Scientist: The target is an AAA+ ATPase domain-containing protein from Candidatus Hadarchaeia: MRIILTGDRGVGKTTVCRRVIEIARKKGLSCVGTITSQQGEDLLVEDISTGERRLLAVVAGSREIPDGIPSCHFLFSREGIEFGRGALRKEGDLLIIDEFGRLELTGRGFDNALAAFKKHRSAILVVRDILKDELLEKLDGVDLRVVEITERNREEAPREIFELACGDVNAH

The starting antibody Fv, numbered sequentially along each chain, is: VH: EVQLVESGGGLVKPGGSLKLSCAASGFTFSDYSMSWVRQSPEKRLEWVATIARYGALTYYPDSVKGRFTISRDNAKNTLYLQMSSLRSDDTAIYYCTRSYTVQLPFAYWGQGTILTVSS VL: DIVVTQSPKFMSTSAGDRVSITCKARQDIQSYLNWYQQKPGQSPKLLIYRASNRHTGVPDRFTGSGSGTDFTLTISSVQSEDVADYFCQQDLRPSFTFGAGTKLELK

The two are predicted to dock like this:
Amino acid sequence: MRIILTGDRGVGKTTVCRRVIEIARKKGLSCVGTITSQQGEDLLVEDISTGERRLLAVVAGSREIPDGIPSCHFLFSREGIEFGRGALRKEGDLLIIDEFGRLELTGRGFDNALAAFKKHRSAILVVRDILKDELLEKLDGVDLRVVEITERNREEAPREIFELACGDVNAH
Amino acid sequence: EVQLVESGGGLVKPGGSLKLSCAASGFTFSDYSMSWVRQSPEKRLEWVATIARYGALTYYPDSVKGRFTISRDNAKNTLYLQMSSLRSDDTAIYYCTRSYTVQLPFAYWGQGTILTVSS
Amino acid sequence: DIVVTQSPKFMSTSAGDRVSITCKARQDIQSYLNWYQQKPGQSPKLLIYRASNRHTGVPDRFTGSGSGTDFTLTISSVQSEDVADYFCQQDLRPSFTFGAGTKLELK
Repeated sequence: MRIILTGDRGVGKTTVCRRVIEIARKKGLSCVGTITSQQGEDLLVEDISTGERRLLAVVAGSREIPDGIPSCHFLFSREGIEFGRGALRKEGDLLIIDEFGRLELTGRGFDNALAAFKKHRSAILVVRDILKDELLEKLDGVDLRVVEITERNREEAPREIFELACGDVNAH
Repeated sequence: EVQLVESGGGLVKPGGSLKLSCAASGFTFSDYSMSWVRQSPEKRLEWVATIARYGALTYYPDSVKGRFTISRDNAKNTLYLQMSSLRSDDTAIYYCTRSYTVQLPFAYWGQGTILTVSS
Repeated sequence: DIVVTQSPKFMSTSAGDRVSITCKARQDIQSYLNWYQQKPGQSPKLLIYRASNRHTGVPDRFTGSGSGTDFTLTISSVQSEDVADYFCQQDLRPSFTFGAGTKLELK
């Protein structure tokens, strides 16, 4: 099943994704995709399949990036974007895209993210609540579920999210 | 044999609250997602709520979001629907349903319990 | 929400006749379309799932067909026990939505 994972900023969506990855790997499933995280003021992109990380963005004006792409208050690395795009080309049992943002909605950044999401039967795409409806309009005809992470459910949700995404769809 | 028995329906004034129950038997309750579906007096069917097998994930349409809470007690094999801020257009037969899979949520249906919201 | 529209709303037929009920989705729902039968005084029962698969115990005279936006439930030889309301329902994604129903009666 494809899942759109939403929730408020800082509620723990990335932590949920990492717990889902742990569950999947313990069951012998391969995981692919990207996790974007902060390290200080910088953004890093991680290739889930390898655990490797690259600089994705810096705060504009804080450091120089050759041929950097400005967006909002960040300057994005072309090498970091291509690293993330490469991670999204890999196939696995579970795809995770954390996070899909305004840049991707406009066809920039990880511009292969929606295609990868549509191609994988088991996938999780993390999006901010304010972008969710616009994203869903771009996914007409795609079978999916929408899951909201809250402070109340974030501890117990990873097991159910794993089962929703990767579980056997057969009845008992 | 899958059995779902709803209870707790009745007559409630607008703005009131009511809790429905569904007793489940004939299957391993904690293996399945559960849902509520209602049928209006005009016989229109409307999905109301879904809850995943362990109770962490819940889903609602906009029409009831914020007013209705689905929950389950796996130790008692019981599904619940807590309803509040009831309106006349919530008047319906409320059915407890069991999934076949996460992509087939309404495979087995109870007999329903009647909620009437009227002054 | 993904609107599904049933036609006809009402059908009067004779025993042994072949009848068809249509369900049209406003957008591509692949094969995520189910059919339910509700006999008088009873709760709905799953009849067809994933457009064309008969649920356990459903007679061979019930056939589901279609994909994408256009779906059909066909009863090849109507029996007296088939007097019921019939509903289609999409489960491509929430909100899960039902058609308005088709009432089948015998003349």

Colleague: All structures and binding effects here are computed predictions, not measurements.

Scientist: What does VL Y32N/P94Y do?

Colleague: VL Y32 rests against target D143 and hydrogen-bonds to it, while VL P94 lies against target R145. Predicted affinity falls sharply. The asparagine only grazes target D143, which also loses its bond to VL Q30, and the new tyrosine meets target L144. A looser hold on that aspartate may contribute.

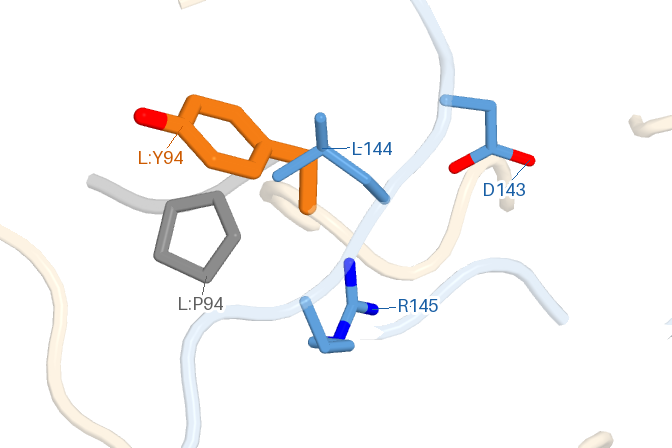
VL P94Y is shown with the old side chain gray, the new one orange, and target D143, L144 and R145 blue. These views use one predicted model apiece and draw its polar contacts as dashes; only those that persist from model to model count as bonds in the text.

Scientist: And VH Y54D/V102A/Q103F, again from the start?

Colleague: The tyrosine covers target R159 and E160, the valine contacts target R145 and L164, and the glutamine touches target M1. This is a far poorer predicted binder, with no reliable pose. Aspartate beside target E160 could be repelled, but the three effects can't be separated.

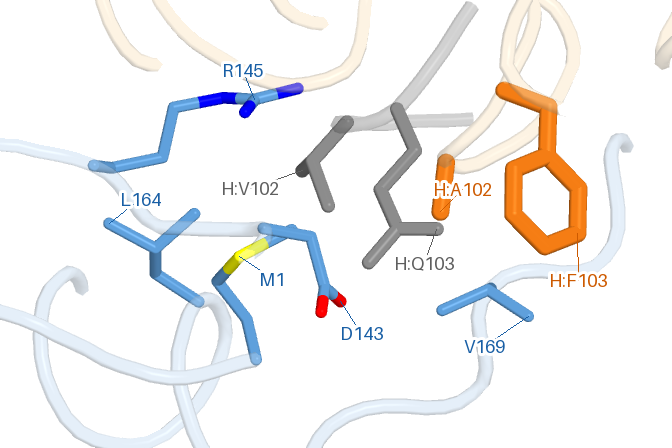
VH Q103F/V102A is overlaid on the earlier pose near target M1, R145 and L164.

Scientist: What about VH D31N/T101V with VL Y32A?

Colleague: VH D31 has no stable contact, VH T101 hydrogen-bonds to the target V169 backbone, and VL Y32 holds target D143. The combination is computed to be strongly unfavorable. Its placement is uncertain, though removing two hydrogen-bonding hydroxyls is a plausible cost.

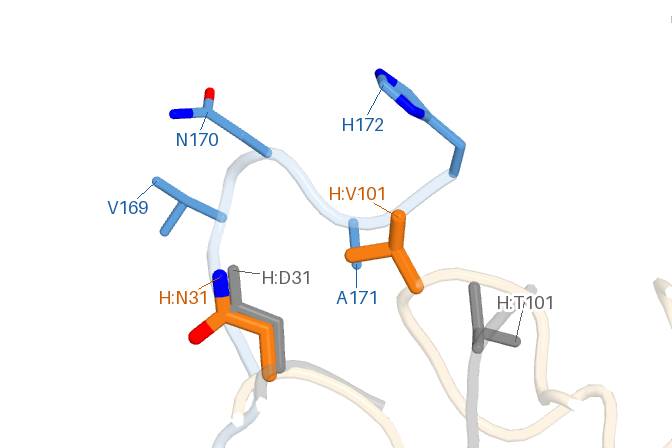
VH T101V/D31N is shown with target V169 through H172.

Scientist: How does VH P105Y with VL L92F fare?

Colleague: VH P105 makes no lasting contact. VL L92 lies along target G141 to D143, its backbone bonding to target L144 and R145. Predicted affinity is about unchanged, so the start remains the working design. The tyrosine brushes target H172, while phenylalanine covers the same stretch as leucine but loses the bond to target L144. Small gains and losses may cancel.

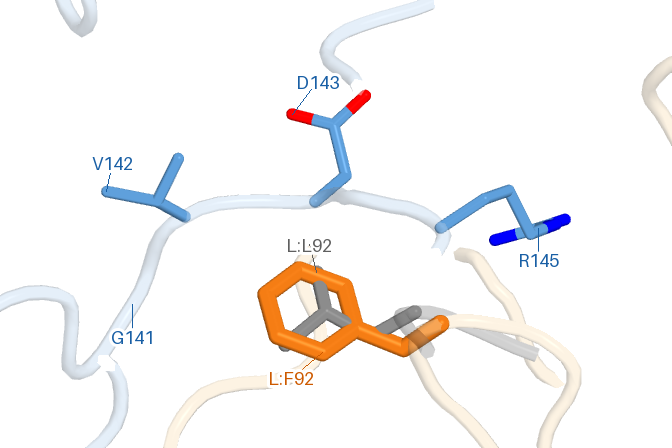
VL L92F appears beside target G141, V142, D143 and R145.

Scientist: What happens with VH Y54D and VL Q30Y?

Colleague: VH Y54 sits on target R159 and E160, and VL Q30 hydrogen-bonds to target D143 and the target G141 backbone. Predicted affinity falls steeply, and no dependable pose emerges. Charge repulsion is again a suspect, as is losing the glutamine's bonds.

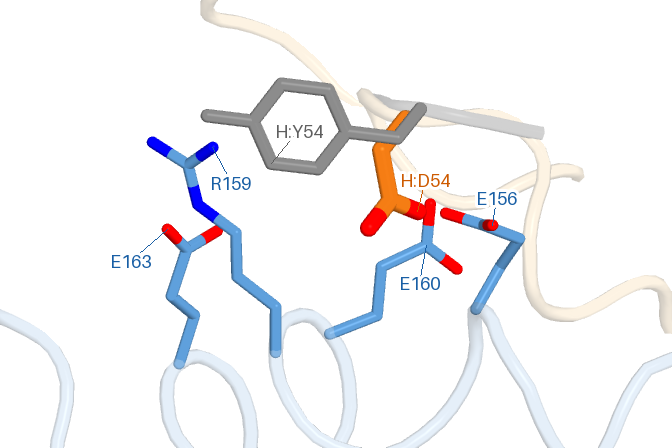
VH Y54D is overlaid on the earlier pose near target E156, R159, E160 and E163.

Scientist: And VH A52L with VL P94S?

Colleague: The alanine touches target E160, and the proline target R145. This variant is a better predicted binder and becomes the working design. Leucine still meets target E160, serine only skims target L144 to V146, and VH Q103 gains a hydrogen bond to the target L164 backbone. Leucine may fill space better, or replacing proline may relax the loop, but the contacts don't settle it.

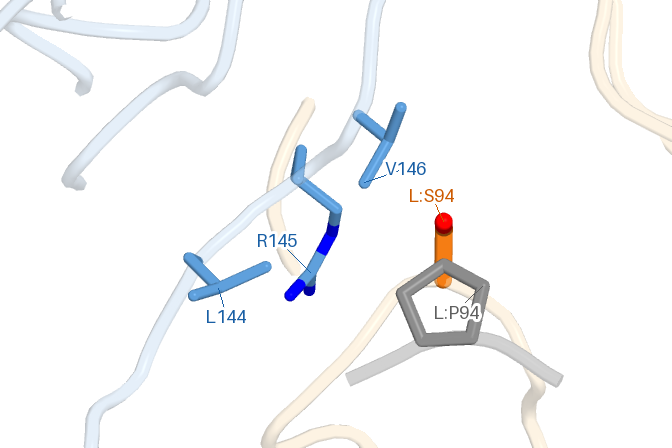
VL P94S is shown beside target L144, R145 and V146.

Scientist: What does VH L57I/Y100N/P105Y do on that background?

Colleague: VH L57 contacts target V147 and E160, VH Y100 grazes target A171 and H172, and VH P105 has no steady partner. Predicted affinity rises, and all three mutations carry forward. Isoleucine adds contact with target I161, asparagine stays peripheral, and VH Y105 lies against target H172 and hydrogen-bonds to it. VH Y54 also gains a bond to target E163. A closer fit to the target's helix and tail may explain the gain.

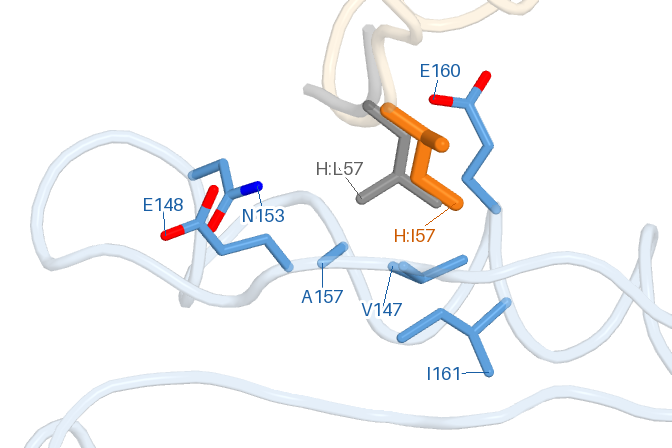
VH L57I is shown among target V147, A157, E160 and I161.

Scientist: What about VH L52D with VL R93G?

Colleague: VH L52 touches target E160. VL R93 lies along target L144 and hydrogen-bonds to the backbone of target L139 and V142. The result is a much poorer predicted binder that can't be placed reliably. Aspartate probably repels the glutamate, and glycine has no side chain to replace the arginine's bonds.

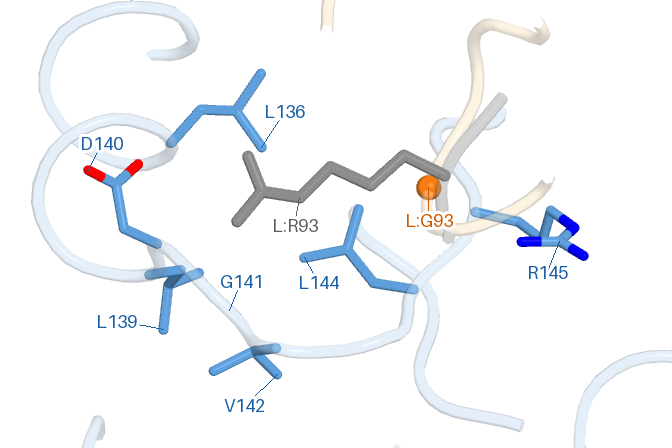
VL R93G is overlaid on the earlier pose near target L139, V142 and L144.

Scientist: And VH L104F with VL L92F?

Colleague: VH L104 scarcely reaches target R145, while VL L92 lines target G141 to D143. The pair is computed to be favorable and joins the working design. VH F104 presses against target R145 and L164, and VL F92 covers the same loop as before. VH L52 now reaches target L164, and VH Y59 bonds to the target V146 backbone, though VH Y54 lets go of target E163. A ring spanning strand and helix is a plausible benefit, but neither mutation appears alone.

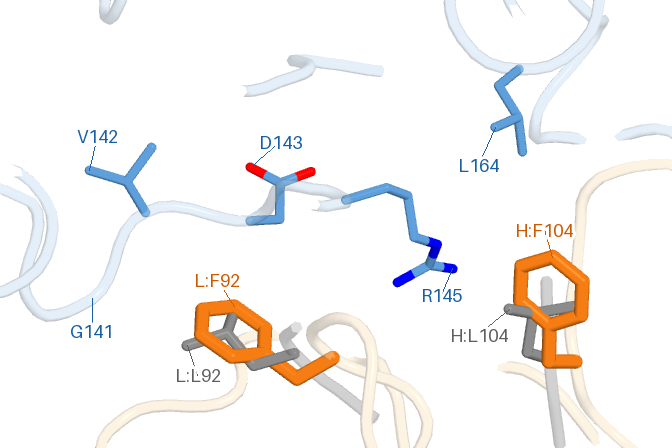
VL L92F and VH L104F are shown with target G141 to D143, R145 and L164.

Scientist: How does VH L52V/G55N/F104W compare?

Colleague: The leucine contacts target E160 and L164, the glycine's backbone bonds to target E160, and the phenylalanine spans target R145 and L164. Predicted affinity falls a long way, leaving no trustworthy pose. Tryptophan may be too bulky, valine too short, or asparagine awkward in the glycine's turn.

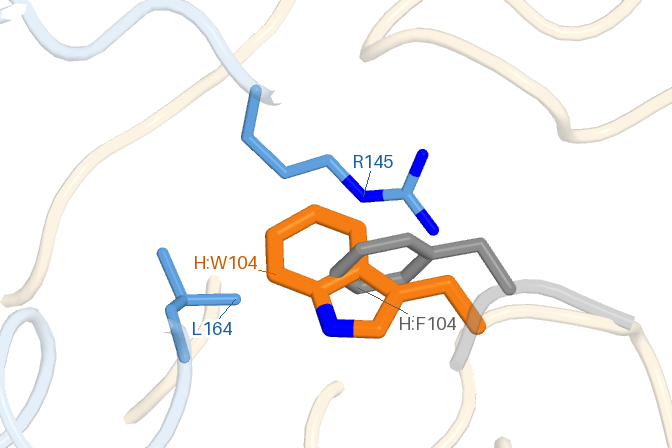
VH F104W is overlaid on the earlier pose beside target R145 and L164.

Scientist: What comes of VH Y54F with VL S94A?

Colleague: VH Y54 covers target R159 and E160, and VL S94 by now hydrogen-bonds to the target V146 backbone. The pair is computed to be roughly neutral, so the working design stands. Phenylalanine keeps the tyrosine's contacts, suggesting the hydroxyl is dispensable. Alanine loses the serine's bond, a cost that seems small or offset.

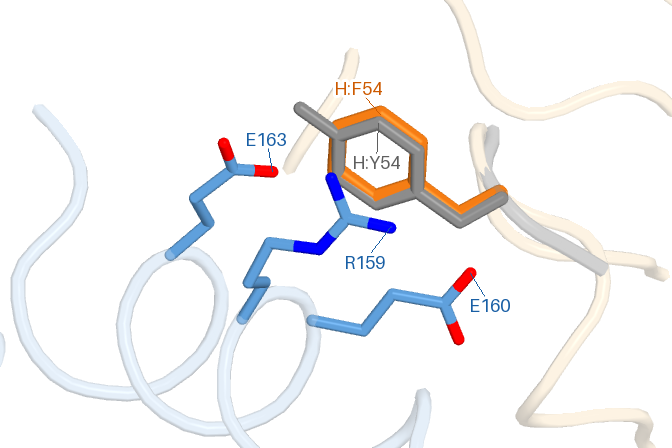
VH Y54F appears beside target R159, E160 and E163.

Scientist: And VL F92L/R93L?

Colleague: VL F92 lines target G141 to D143, while VL R93 bonds to the backbone of target L139 and V142. This is a poorer predicted binder. VL L92 loses touch with target G141 and V142, and VL L93 still meets target L144 but lacks the arginine's side-chain bonds. Since earlier working designs carry VL L92, losing the arginine seems the likelier cause.

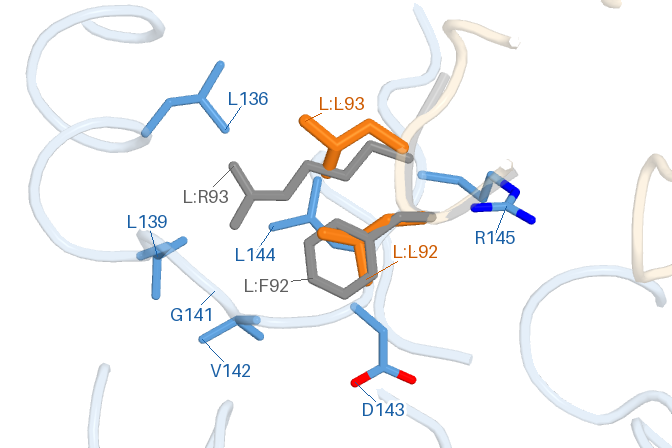
VL F92L/R93L is shown with target L139 and G141 through R145.

Scientist: What about VH Y54G with VL R93S?

Colleague: The tyrosine rests on target R159 and E160, and the arginine holds target L139, V142 and L144. Predicted affinity falls. Glycine keeps only a backbone bond to target E160, and serine just brushes target R145. VH R53 also ends up near the similarly charged target R159. Lost packing, lost bonds and repulsion could all contribute.

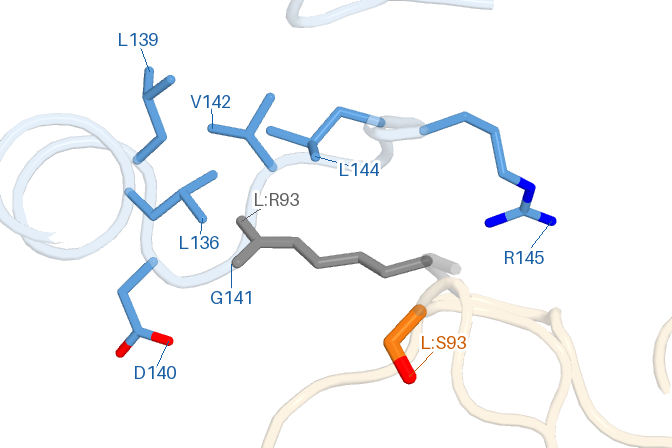
VL R93S is shown near target L139, V142, L144 and R145.

Scientist: What does VH Y59R/Y105W do?

Colleague: VH Y59 hydrogen-bonds to the target V146 backbone, and VH Y105 to target H172. The change is computed to be unfavorable. The new arginine sits near target R145, where the positive charges probably repel, and tryptophan finds no stable contact to replace the tyrosine's.

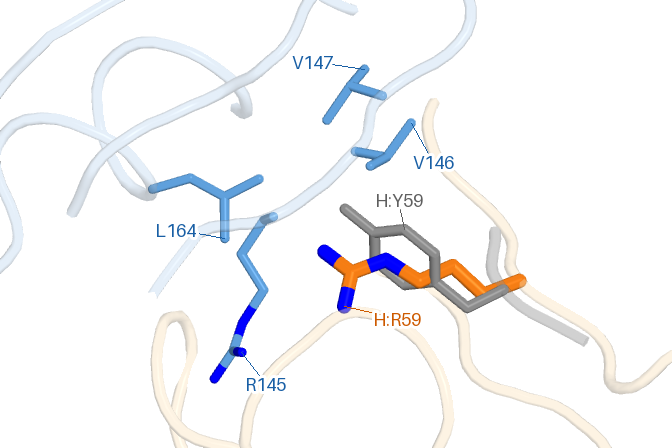
VH Y59R appears beside target R145, V146 and V147.

Scientist: And VH L52F with VL Y32E?

Colleague: VH L52 touches target E160 and L164, while VL Y32 touches target M1 and bonds to target D143. The variant is a poorer predicted binder. Phenylalanine retains leucine's partners, but glutamate puts negative charge beside target D143, a likely penalty. VH F104 also loses target L164, and VH Y105 loses target H172.

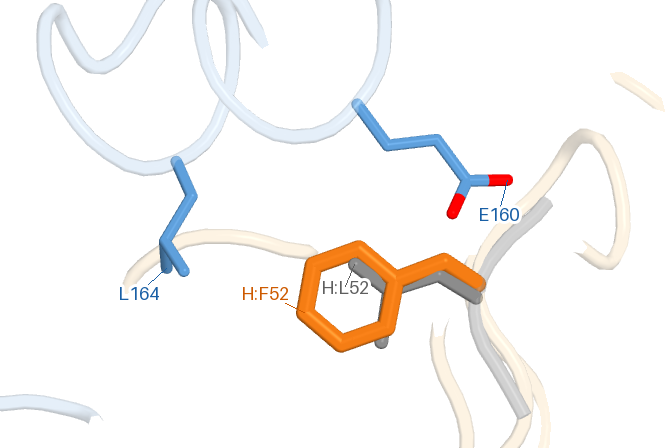
VH L52F is shown with target E160 and L164.

Scientist: How about VH Y54I with VL R50K/R93I?

Colleague: VH Y54 covers target R159 and E160. Both arginines bond to target backbone, VL R50 at target V169 and VL R93 at target L139 and V142. Predicted affinity falls sharply. VH I54 keeps the tyrosine's contacts, but VL K50 has no steady partner, VL I93 retains only target L144, and VH Y105 releases target H172. Losing the arginines' long reach and hydrogen bonds probably matters.

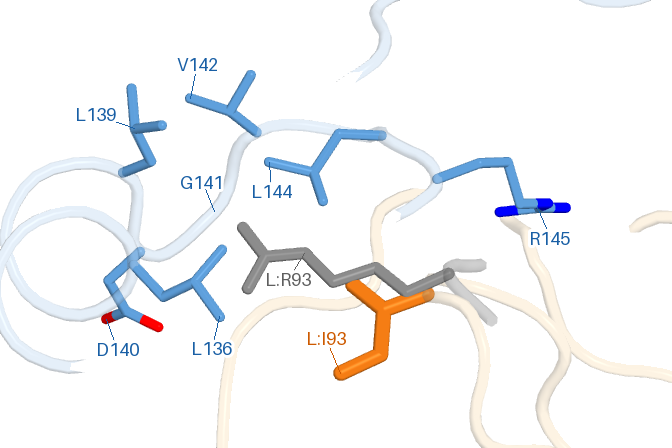
VL R93I is shown near target L139, V142 and L144.

Scientist: Which design comes out best overall?

Colleague: The working design with VH A52L/L57I/Y100N/L104F/P105Y and VL L92F/P94S. It is a far better predicted binder than the start, with a confidently modelled interface: VH: EVQLVESGGGLVKPGGSLKLSCAASGFTFSDYSMSWVRQSPEKRLEWVATILRYGAITYYPDSVKGRFTISRDNAKNTLYLQMSSLRSDDTAIYYCTRSNTVQFYFAYWGQGTILTVSS VL: DIVVTQSPKFMSTSAGDRVSITCKARQDIQSYLNWYQQKPGQSPKLLIYRASNRHTGVPDRFTGSGSGTDFTLTISSVQSEDVADYFCQQDFRSSFTFGAGTKLELK

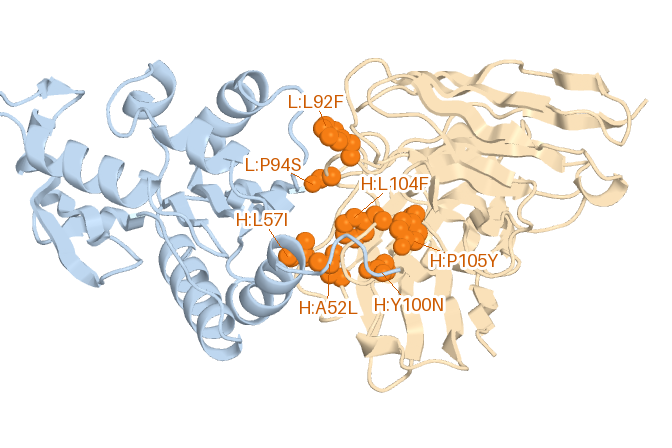
The whole final complex shows the target pale blue, the binder pale orange, and side chains that differ from the start as orange spheres.

Scientist: So what does this target want from a binder?

Colleague: Every variant combines mutations, so individual preferences are inferences. Along the target helix from R159 to L164, the predictions favor hydrophobic packing: leucine at VH 52, tyrosine or phenylalanine at VH 54, isoleucine at VH 57 and phenylalanine at VH 104. The backbone of VH 54 to 57 hydrogen-bonds to target E160, and VH R53 pairs with target E163.

At the target's loops and strand, they favor side chains that donate hydrogen bonds: VL R93 and R50 and VH Y59 to exposed backbone, VL Q30 and Y32 to target D143, and VH Y105 to target H172. VL 92 suits a sizeable hydrophobic residue, and VL 94 a small one.

The predictions argue against acids near target E160 or D143, positive charge at VH 59 beside target R145, tryptophan at VH 104 or 105, and giving up VL Y32 or R93.